# Fitting a minibinder to the AP-2 sigma subunit

The binder covers a surface of helices, a neighboring strand and short loops on the sigma subunit of the Saccharomyces cerevisiae AP-2 complex. Aromatic and aliphatic side chains lie there alongside charged ones and exposed backbone.

Target sequence: MAVQFILCFNKQGVVRLVRWFDVHSSDPQRSQDAIAQIYRLISSRDHKHQSNFVEFSDSTKLIYRRYAGLYFVMGVDLLDDEPIYLCHIHLFVEVLDAFFGNVCELDIVFNFYKVYMIMDEMFIGGEIQEISKDMLLERLSILDRLD

The binder has 93 residues and meets this surface with its helices 2 and 4.

Starting design: MLDELLNQLKHLVENFEIDKALDLVAILQDYVKVFDDDQVDKVIDFLKKMLKEVKKDKKKAKSKKDKEELALLIKFIKNMIHWLKYEKRRRNS

Here is the predicted structure of the unmutated complex.
């Protein structure tokens, strides 16, 4: 099971993080149009009465969770099992929270290279590589010293 | 194409459009996958020049608000440089 992309945006739809793992167009406008469509789909939902997943296209559904003022979204295959990706989103946020110490939107904006580094330790080609928070944080401390 | 992206980035940074500059960082991810090391180094050098100019602007700034905004901009440009160095290292490993 592999993630096609990971996206983070705030309540206003401003992008904070995006990583495309799947082959997709190098056309910047198409990427921006996709992000805008994802934001409209998620921001219009009644979170009390609707699931944390929604069909995006013929090949992709969105799995998302909200943490304070941020939405974290994974694009995955329509046939993939949603609960596993909800766990992966939570793990990613837990690692961010542990690494930054109570993570906030400004940490992502002004330390985004470290956020990408954390994501790349977790996912290679969209496939999760490590589910142990302690092992991830140990590896990240080593990589952080190399910078 | 690269020159156009760099000019757009400079324009956004000079106008303190950080949110839009982050959108360009997302776009740059796709281009960095195909850039050679010299092209990545050209982007880094461009950002280093821009960082130098923003630091000069901060020294000249008269208001506390302008100094604070320019300090955030310096932090953002430094983050872009670190990110490009990280991406260059990651693709070569």
């Amino acid at each position: 099971m592999a993630v096609q992309f990971i996206l983070c945006f705030n309540k206003q739809g401003v992008v904070r993080l995006v990583r495309w793992f799947d082959v997709h167009s190098s056309d910047p406008q198409r990427s921006q149009d996709a992000i805008a469509q994802i934001y409209r789909l998620i921001s219009s939902r009644d979170h009390k009465h609707q699931s944390n997943f929604v069909e995006f296209s013929d090949s992709t559904k969105l799995i998302y969770r909200r943490y304070a003022g941020l939405y974290f979204v994974m694009g995955v295959d329509l046939l993939d099992d949603e609960p596993i990706y909800l766990c992966h989103i939570h793990l990613f946020v837990e690692v961010l929270d542990a690494f930054f110490g109570n993570v906030c939107e400004l940490d992502i904006v002004f330390n985004f290279y470290k956020v990408y580094m954390i994501m790349d330790e977790m996912f290679i080609g969209g496939e999760i590589q490590e589910i142990s928070k302690d092992m991830l944080l140990e590896r990240l401390s080593i990589l952080d010293r190399l910078d | 194409m690269l020159d156009e992206l760099l000019n757009q980035l400079k324009h956004l940074v000079e106008n303190f459009e950080i949110d839009k500059a982050l959108d360009l960082v997302a776009i740059l991810q796709d281009y960095v996958k195909v850039f050679d090391d010299d092209q990545v180094d050209k982007v880094i050098d461009f950002l280093k020049k821009m960082l130098k100019e923003v630091k000069k602007d901060k020294k000249k700034a008269k208001s506390k608000k302008d100094k604070e905004e320019l300090a955030l901009l310096i932090k953002f440009i430094k983050n872009m440089i670190h990110w490009l160095k990280y991406e260059k290292r990651r693709r070569n490993s």

Every structure and effect described here comes from computed predictions of the interface, not from measurement. Each variant is built on the working design, the best so far, and compared with it.

## Helix 2 and its neighbors

I27F replaces the binder's Ile27, which rests against target Pro28 and Gln32. For this variant, the predicted strength of binding shrinks. The model cannot place the binder reliably, so the new contacts are unknown, but a rigid ring may be too bulky here. Ile27 stays.

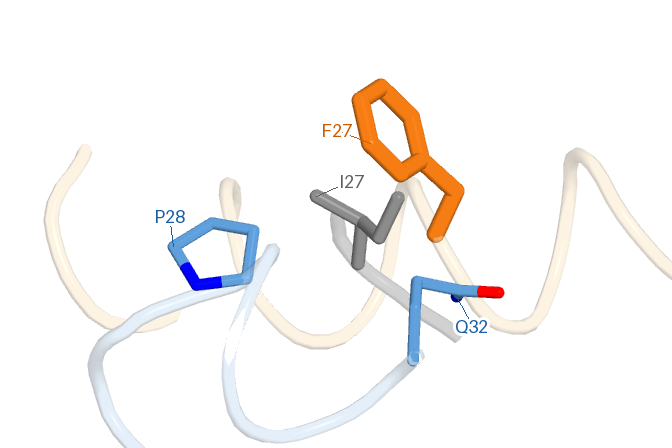
I27F beside target Pro28 and Gln32, with the old side chain gray, the new one orange and target residues blue. Dashes in these pictures mark polar contacts in a single prediction; only those that persist from model to model count as bonds in the text.

The next variant combines D30V in helix 2 with N79I, H82N and R89A in helix 4. Binder Asp30 grazes target Trp20, Ser25 and Ser31, while Asn79 hydrogen-bonds to the backbone of target Phe110, Phe112 and Tyr113. Binder His82 leans on target Tyr113, and Arg89 just reaches target Asp147. Per the model, the combination probably impairs recognition severely. No dependable complex emerges. Isoleucine cannot make asparagine's side-chain hydrogen bonds, but any of the four swaps could contribute.

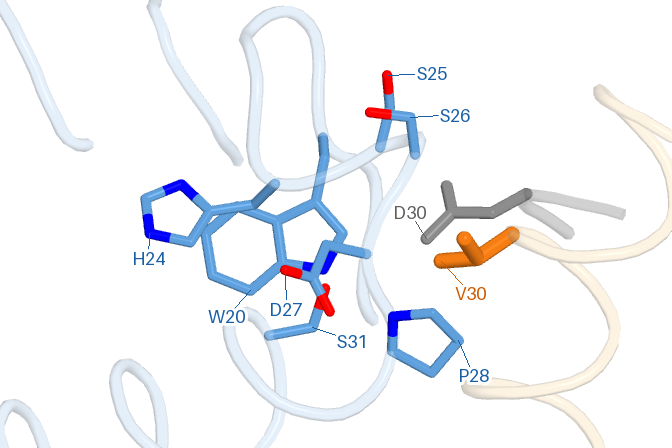
D30V near target Trp20, Ser25 and Ser31.

L22I alters binder Leu22, which sits against target Val109 and Phe112. The computed verdict is detrimental, and the binder's placement is uncertain. Both side chains are hydrophobic and equal in size, so shape probably matters: isoleucine branches closer to the backbone.

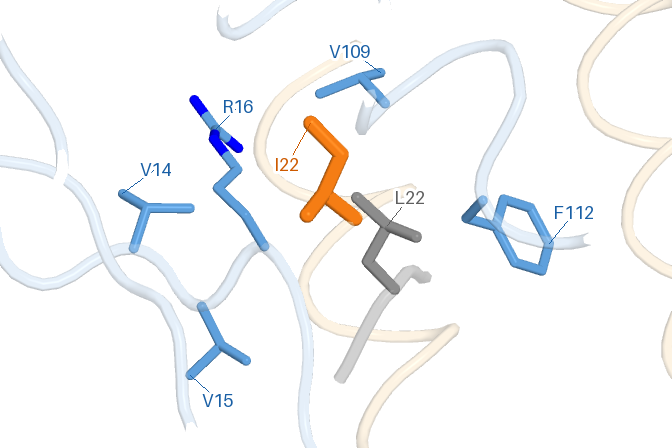
L22I near target Arg16, Val109 and Phe112.

I27E, Q29R, K75I and N79Q come together. Besides Ile27 and Asn79, the binder gives up Lys75, which touches target Phe110, and Gln29, which hydrogen-bonds to the target's Arg19, Tyr116 and Val18 backbone. Predicted binding strength shrinks sharply. With no trustworthy arrangement to inspect, disruption of the two hydrogen-bonding sites is only a guess. The starting sequence remains the working design.

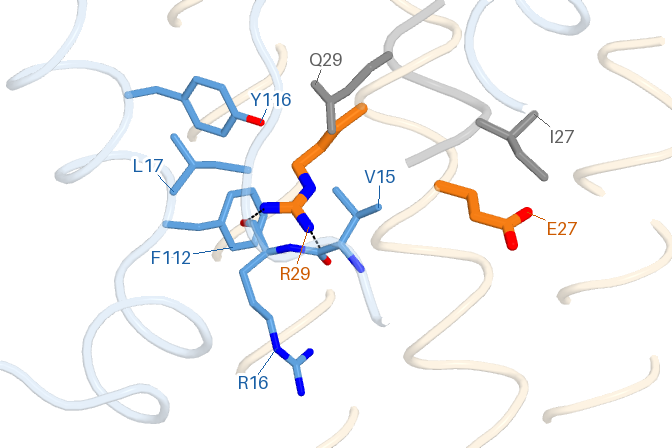
Q29R and I27E, with the old binder laid onto the new pose and target Arg16, Phe112 and Tyr116 drawn.

D30V now appears alone, replacing the binder aspartate that skims target Trp20, Ser25 and Ser31. The model suggests that this swap enhances recognition. Valine settles against target Ser25, Ser26, Asp27 and Pro28. It probably helps by adding close contact and removing a negative charge near target Asp27. D30V joins the working design, showing that a losing combination can hide a useful swap.

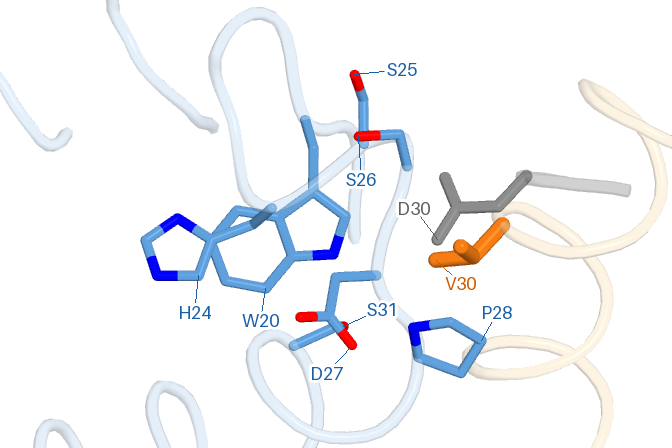
D30V with target Ser25, Ser26, Asp27 and Pro28.

L22R puts a charge where binder Leu22 meets target Val109 and Phe112. The predicted verdict is strongly detrimental. Arginine still touches Val109 but leaves Phe112 and lies against target Arg16, which loses its salt bridge to binder Asp19. Repulsion between the arginines probably compounds the loss of hydrophobic contact.

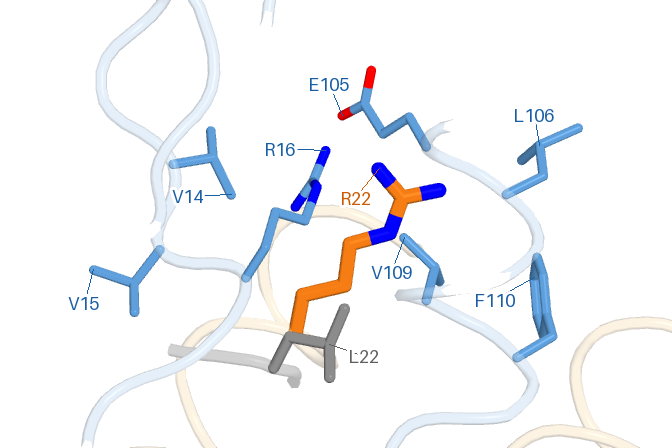
L22R among target Val14, Arg16 and Val109.

L22A trims the same binder leucine to a methyl group. For this variant, modelled binding weakens. Alanine touches target Val15 in place of Val109 and Phe112. Binder Ile18 picks up contacts with target Arg16 and Val109, but binder Met80 parts from Phe112. Together, the three swaps suggest that this site suits leucine's reach, shape and lack of charge, and Leu22 stays.

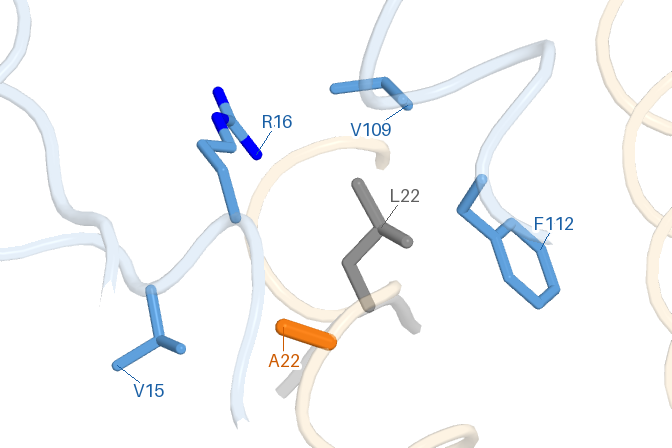
L22A with target Val15, Val109 and Phe112.

## Along the target's strand and aromatic helix

V30L and K33R change binder residues that contact the target loop around Ser25. They come with H82M, at the histidine beside target Tyr113, and Y86V, which removes a ring that touches target Tyr116 and Met117 and hydrogen-bonds to target Asp120. Per the model, this set probably impairs recognition. Binder Leu30 and Arg33 both reach target Trp20, although Arg33 also nears the positive target Arg19. Binder Met82 keeps the Tyr113 contact, while Val86 only brushes that residue. Losing the tyrosine's contacts is a plausible cost, though it is not isolated.

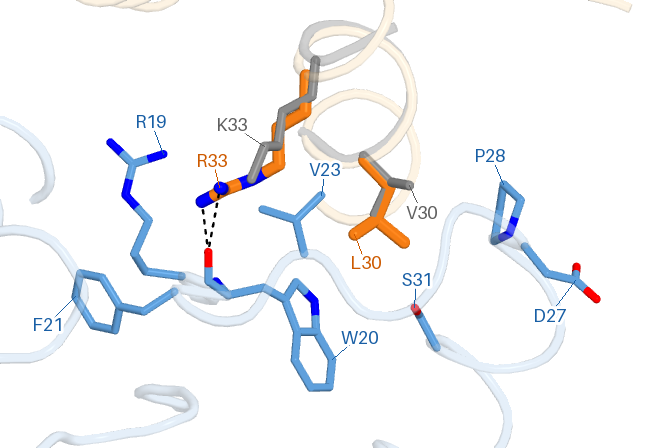
V30L and K33R near target Arg19, Trp20, Pro28 and Ser31.

M80I, H82Y, W83V and R90Y all lie in binder helix 4. Met80 touches target Phe112, His82 touches target Tyr113, and Trp83 spans both as well as target Tyr116. Binder Arg90 forms a salt bridge with target Asp120. The model judges the variant highly detrimental and finds no convincing way to dock it. Losing the broad tryptophan ring or the charge pair could explain this.

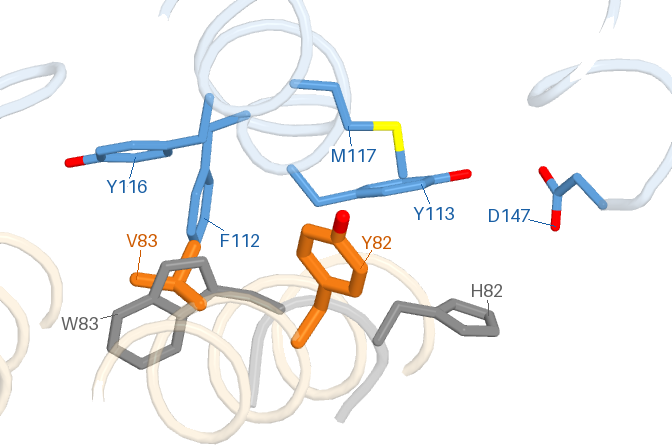
W83V and H82Y with target Phe112, Tyr113 and Tyr116.

Q29R and V30E change adjacent binder residues. In the working design, Gln29 hydrogen-bonds to the target's Tyr116 and Val18 backbone, and Val30 lies along target Ser25 to Pro28. Expected binding strength falls steeply, and the geometry is unresolved. Glutamate restores a negative charge at position 30, while arginine may not fit the glutamine's site.

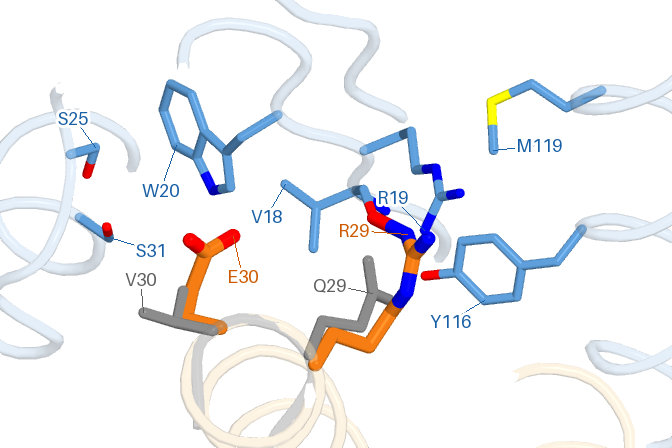
Q29R and V30E near target Val18, Arg19, Ser25 and Tyr116.

N79I alone removes the binder amide that bonds to the backbone of target Phe110, Phe112 and Tyr113. By the prediction, recognition probably suffers. Isoleucine touches Phe110 and Phe112 but makes none of those bonds, and binder Lys75 loses contact with Phe110. Even among aromatic rings, exposed backbone appears to need a polar partner.

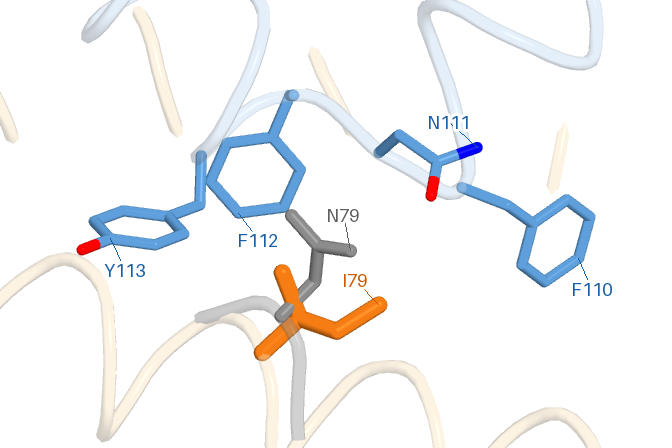
N79I with target Phe110, Asn111, Phe112 and Tyr113.

Q29R alone replaces the binder glutamine that links target Val18 and Tyr116. The computed verdict is strongly detrimental, with no reliable bound structure. Arginine is longer and positively charged, probably a poor match for a strand bearing target Arg16 and Arg19. This swap could account for much of the loss in both earlier variants containing it. The working design still carries only D30V.

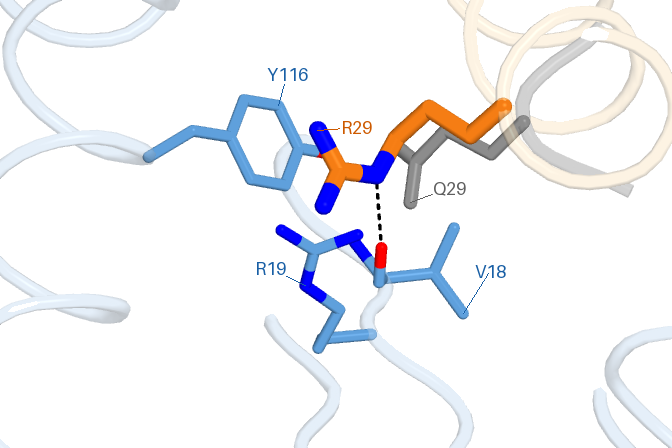
Q29R with target Val18, Arg19 and Tyr116.

## Within and around the two contact helices

E4Q, A26G, F76L and H82N are made together. Binder Glu4, in helix 1, has no steady target contact, and Ala26, in helix 2, lightly touches target Val15 and Val18. Binder Phe76 presses on target Phe110 and Phe112, and His82 on target Tyr113. For this variant, the predicted strength of binding grows greatly, and all four swaps are carried forward.

Binder Leu76 retains target Phe110, Asn82 retains target Tyr113, and Gly26 skims target Val15, while Gln4 stays out of contact. The binder also shifts. Its Gln29 now bonds to the backbone of target Arg16 and touches target Phe112, and its Asp23 meets target Val14. In exchange, binder Asp19 loses its salt bridge and Leu22 leaves target Phe112. Smaller residues at positions 26 and 76 may let the helices settle differently, but no single swap can be credited.

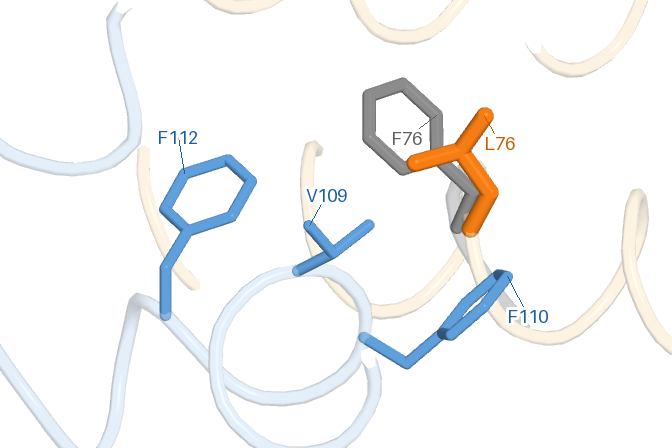
F76L with target Val109, Phe110 and Phe112.

G26V, Q29I, V30D and N79S act on this shifted interface. Binder Gly26 is near target Val15, Gln29 bonds to target Arg16 and Tyr116, and Val30 now touches target Val15 and Gln32. Binder Asn79 bonds to the backbone of target Val109, Phe112 and Tyr113. Per the model, the set probably impairs recognition badly.

Binder Val26 contacts target Val15 and Val18, and Asp30 bonds to target Ser31. However, binder Ile29 touches target Tyr116 without hydrogen bonding, and Ser79 loses the bond to target Val109. Lost polar links and added bulk at position 26 may outweigh the gains. None of these swaps is kept.

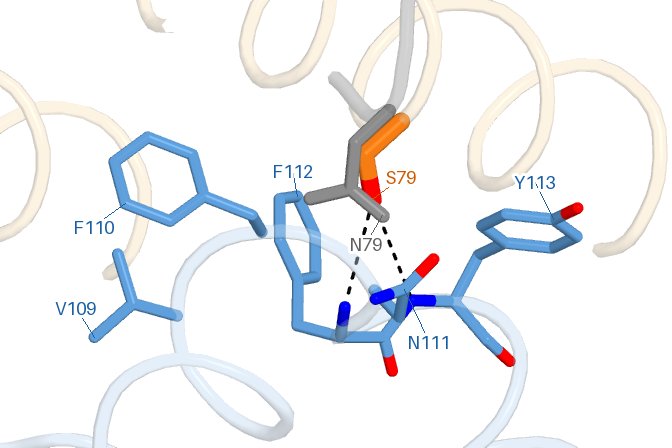
N79S with target Val109, Phe112 and Tyr113.

I18V in helix 2 and L73F in helix 4 change binder residues with no lasting target contact. The predicted verdict is slightly beneficial, and both are kept. Neither new side chain steadily touches the target, so contacts do not explain the small gain.

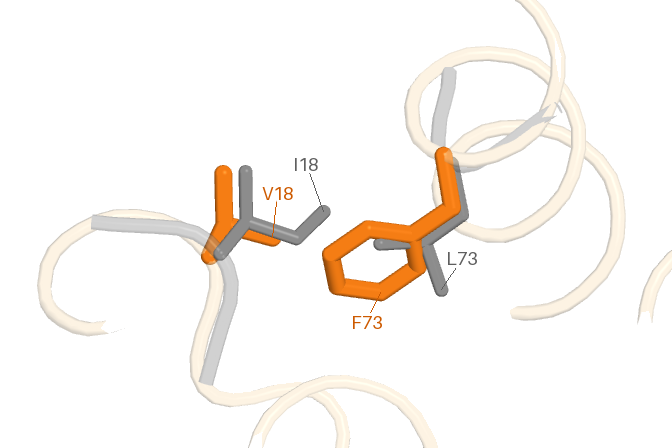
I18V and L73F, with no target residue close enough to be drawn.

## The interface as a whole

The best design carries E4Q, I18V, A26G, D30V, L73F, F76L and H82N. It is predicted to bind far better than the starting design, and its interface is modelled with confidence.

Final design: MLDQLLNQLKHLVENFEVDKALDLVGILQVYVKVFDDDQVDKVIDFLKKMLKEVKKDKKKAKSKKDKEELALFIKLIKNMINWLKYEKRRRNS

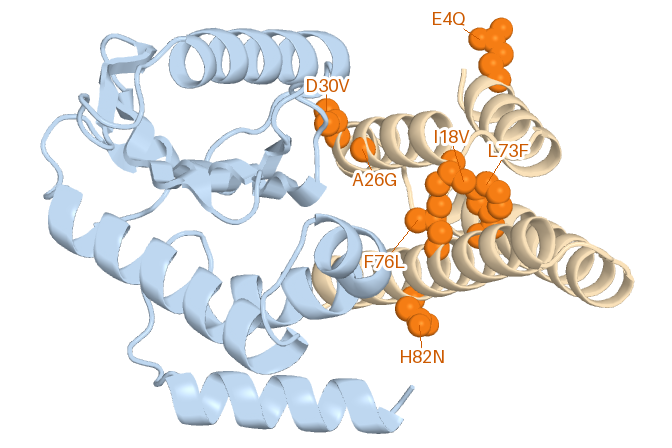
The final complex, with the target pale blue, the binder pale orange and side chains that differ from the start as orange spheres.

The predictions favor a binder with neutral amides facing the target's backbone: Gln29 at the strand and Asn79 beside target Phe112. Around them, they favor closely fitted hydrophobic side chains, with leucine at binder position 22 and valine at 30. Binder Leu72, Lys75 and Leu76 cover target Phe110, while Trp83 and Tyr86 lie along the aromatic helix. Binder Glu87 and Arg90 pair with target Arg19 and Asp120, respectively. The individual worth of these supporting contacts is untested, and smaller residues at 26, 76 and 82 are favored only as a group that also includes E4Q.

On the binder, the predictions argue against arginine at 22 or 29 near the target's positive strand, alanine or isoleucine at 22, phenylalanine at 27, and trading the hydrogen bonds of Asn79 for purely hydrophobic contact.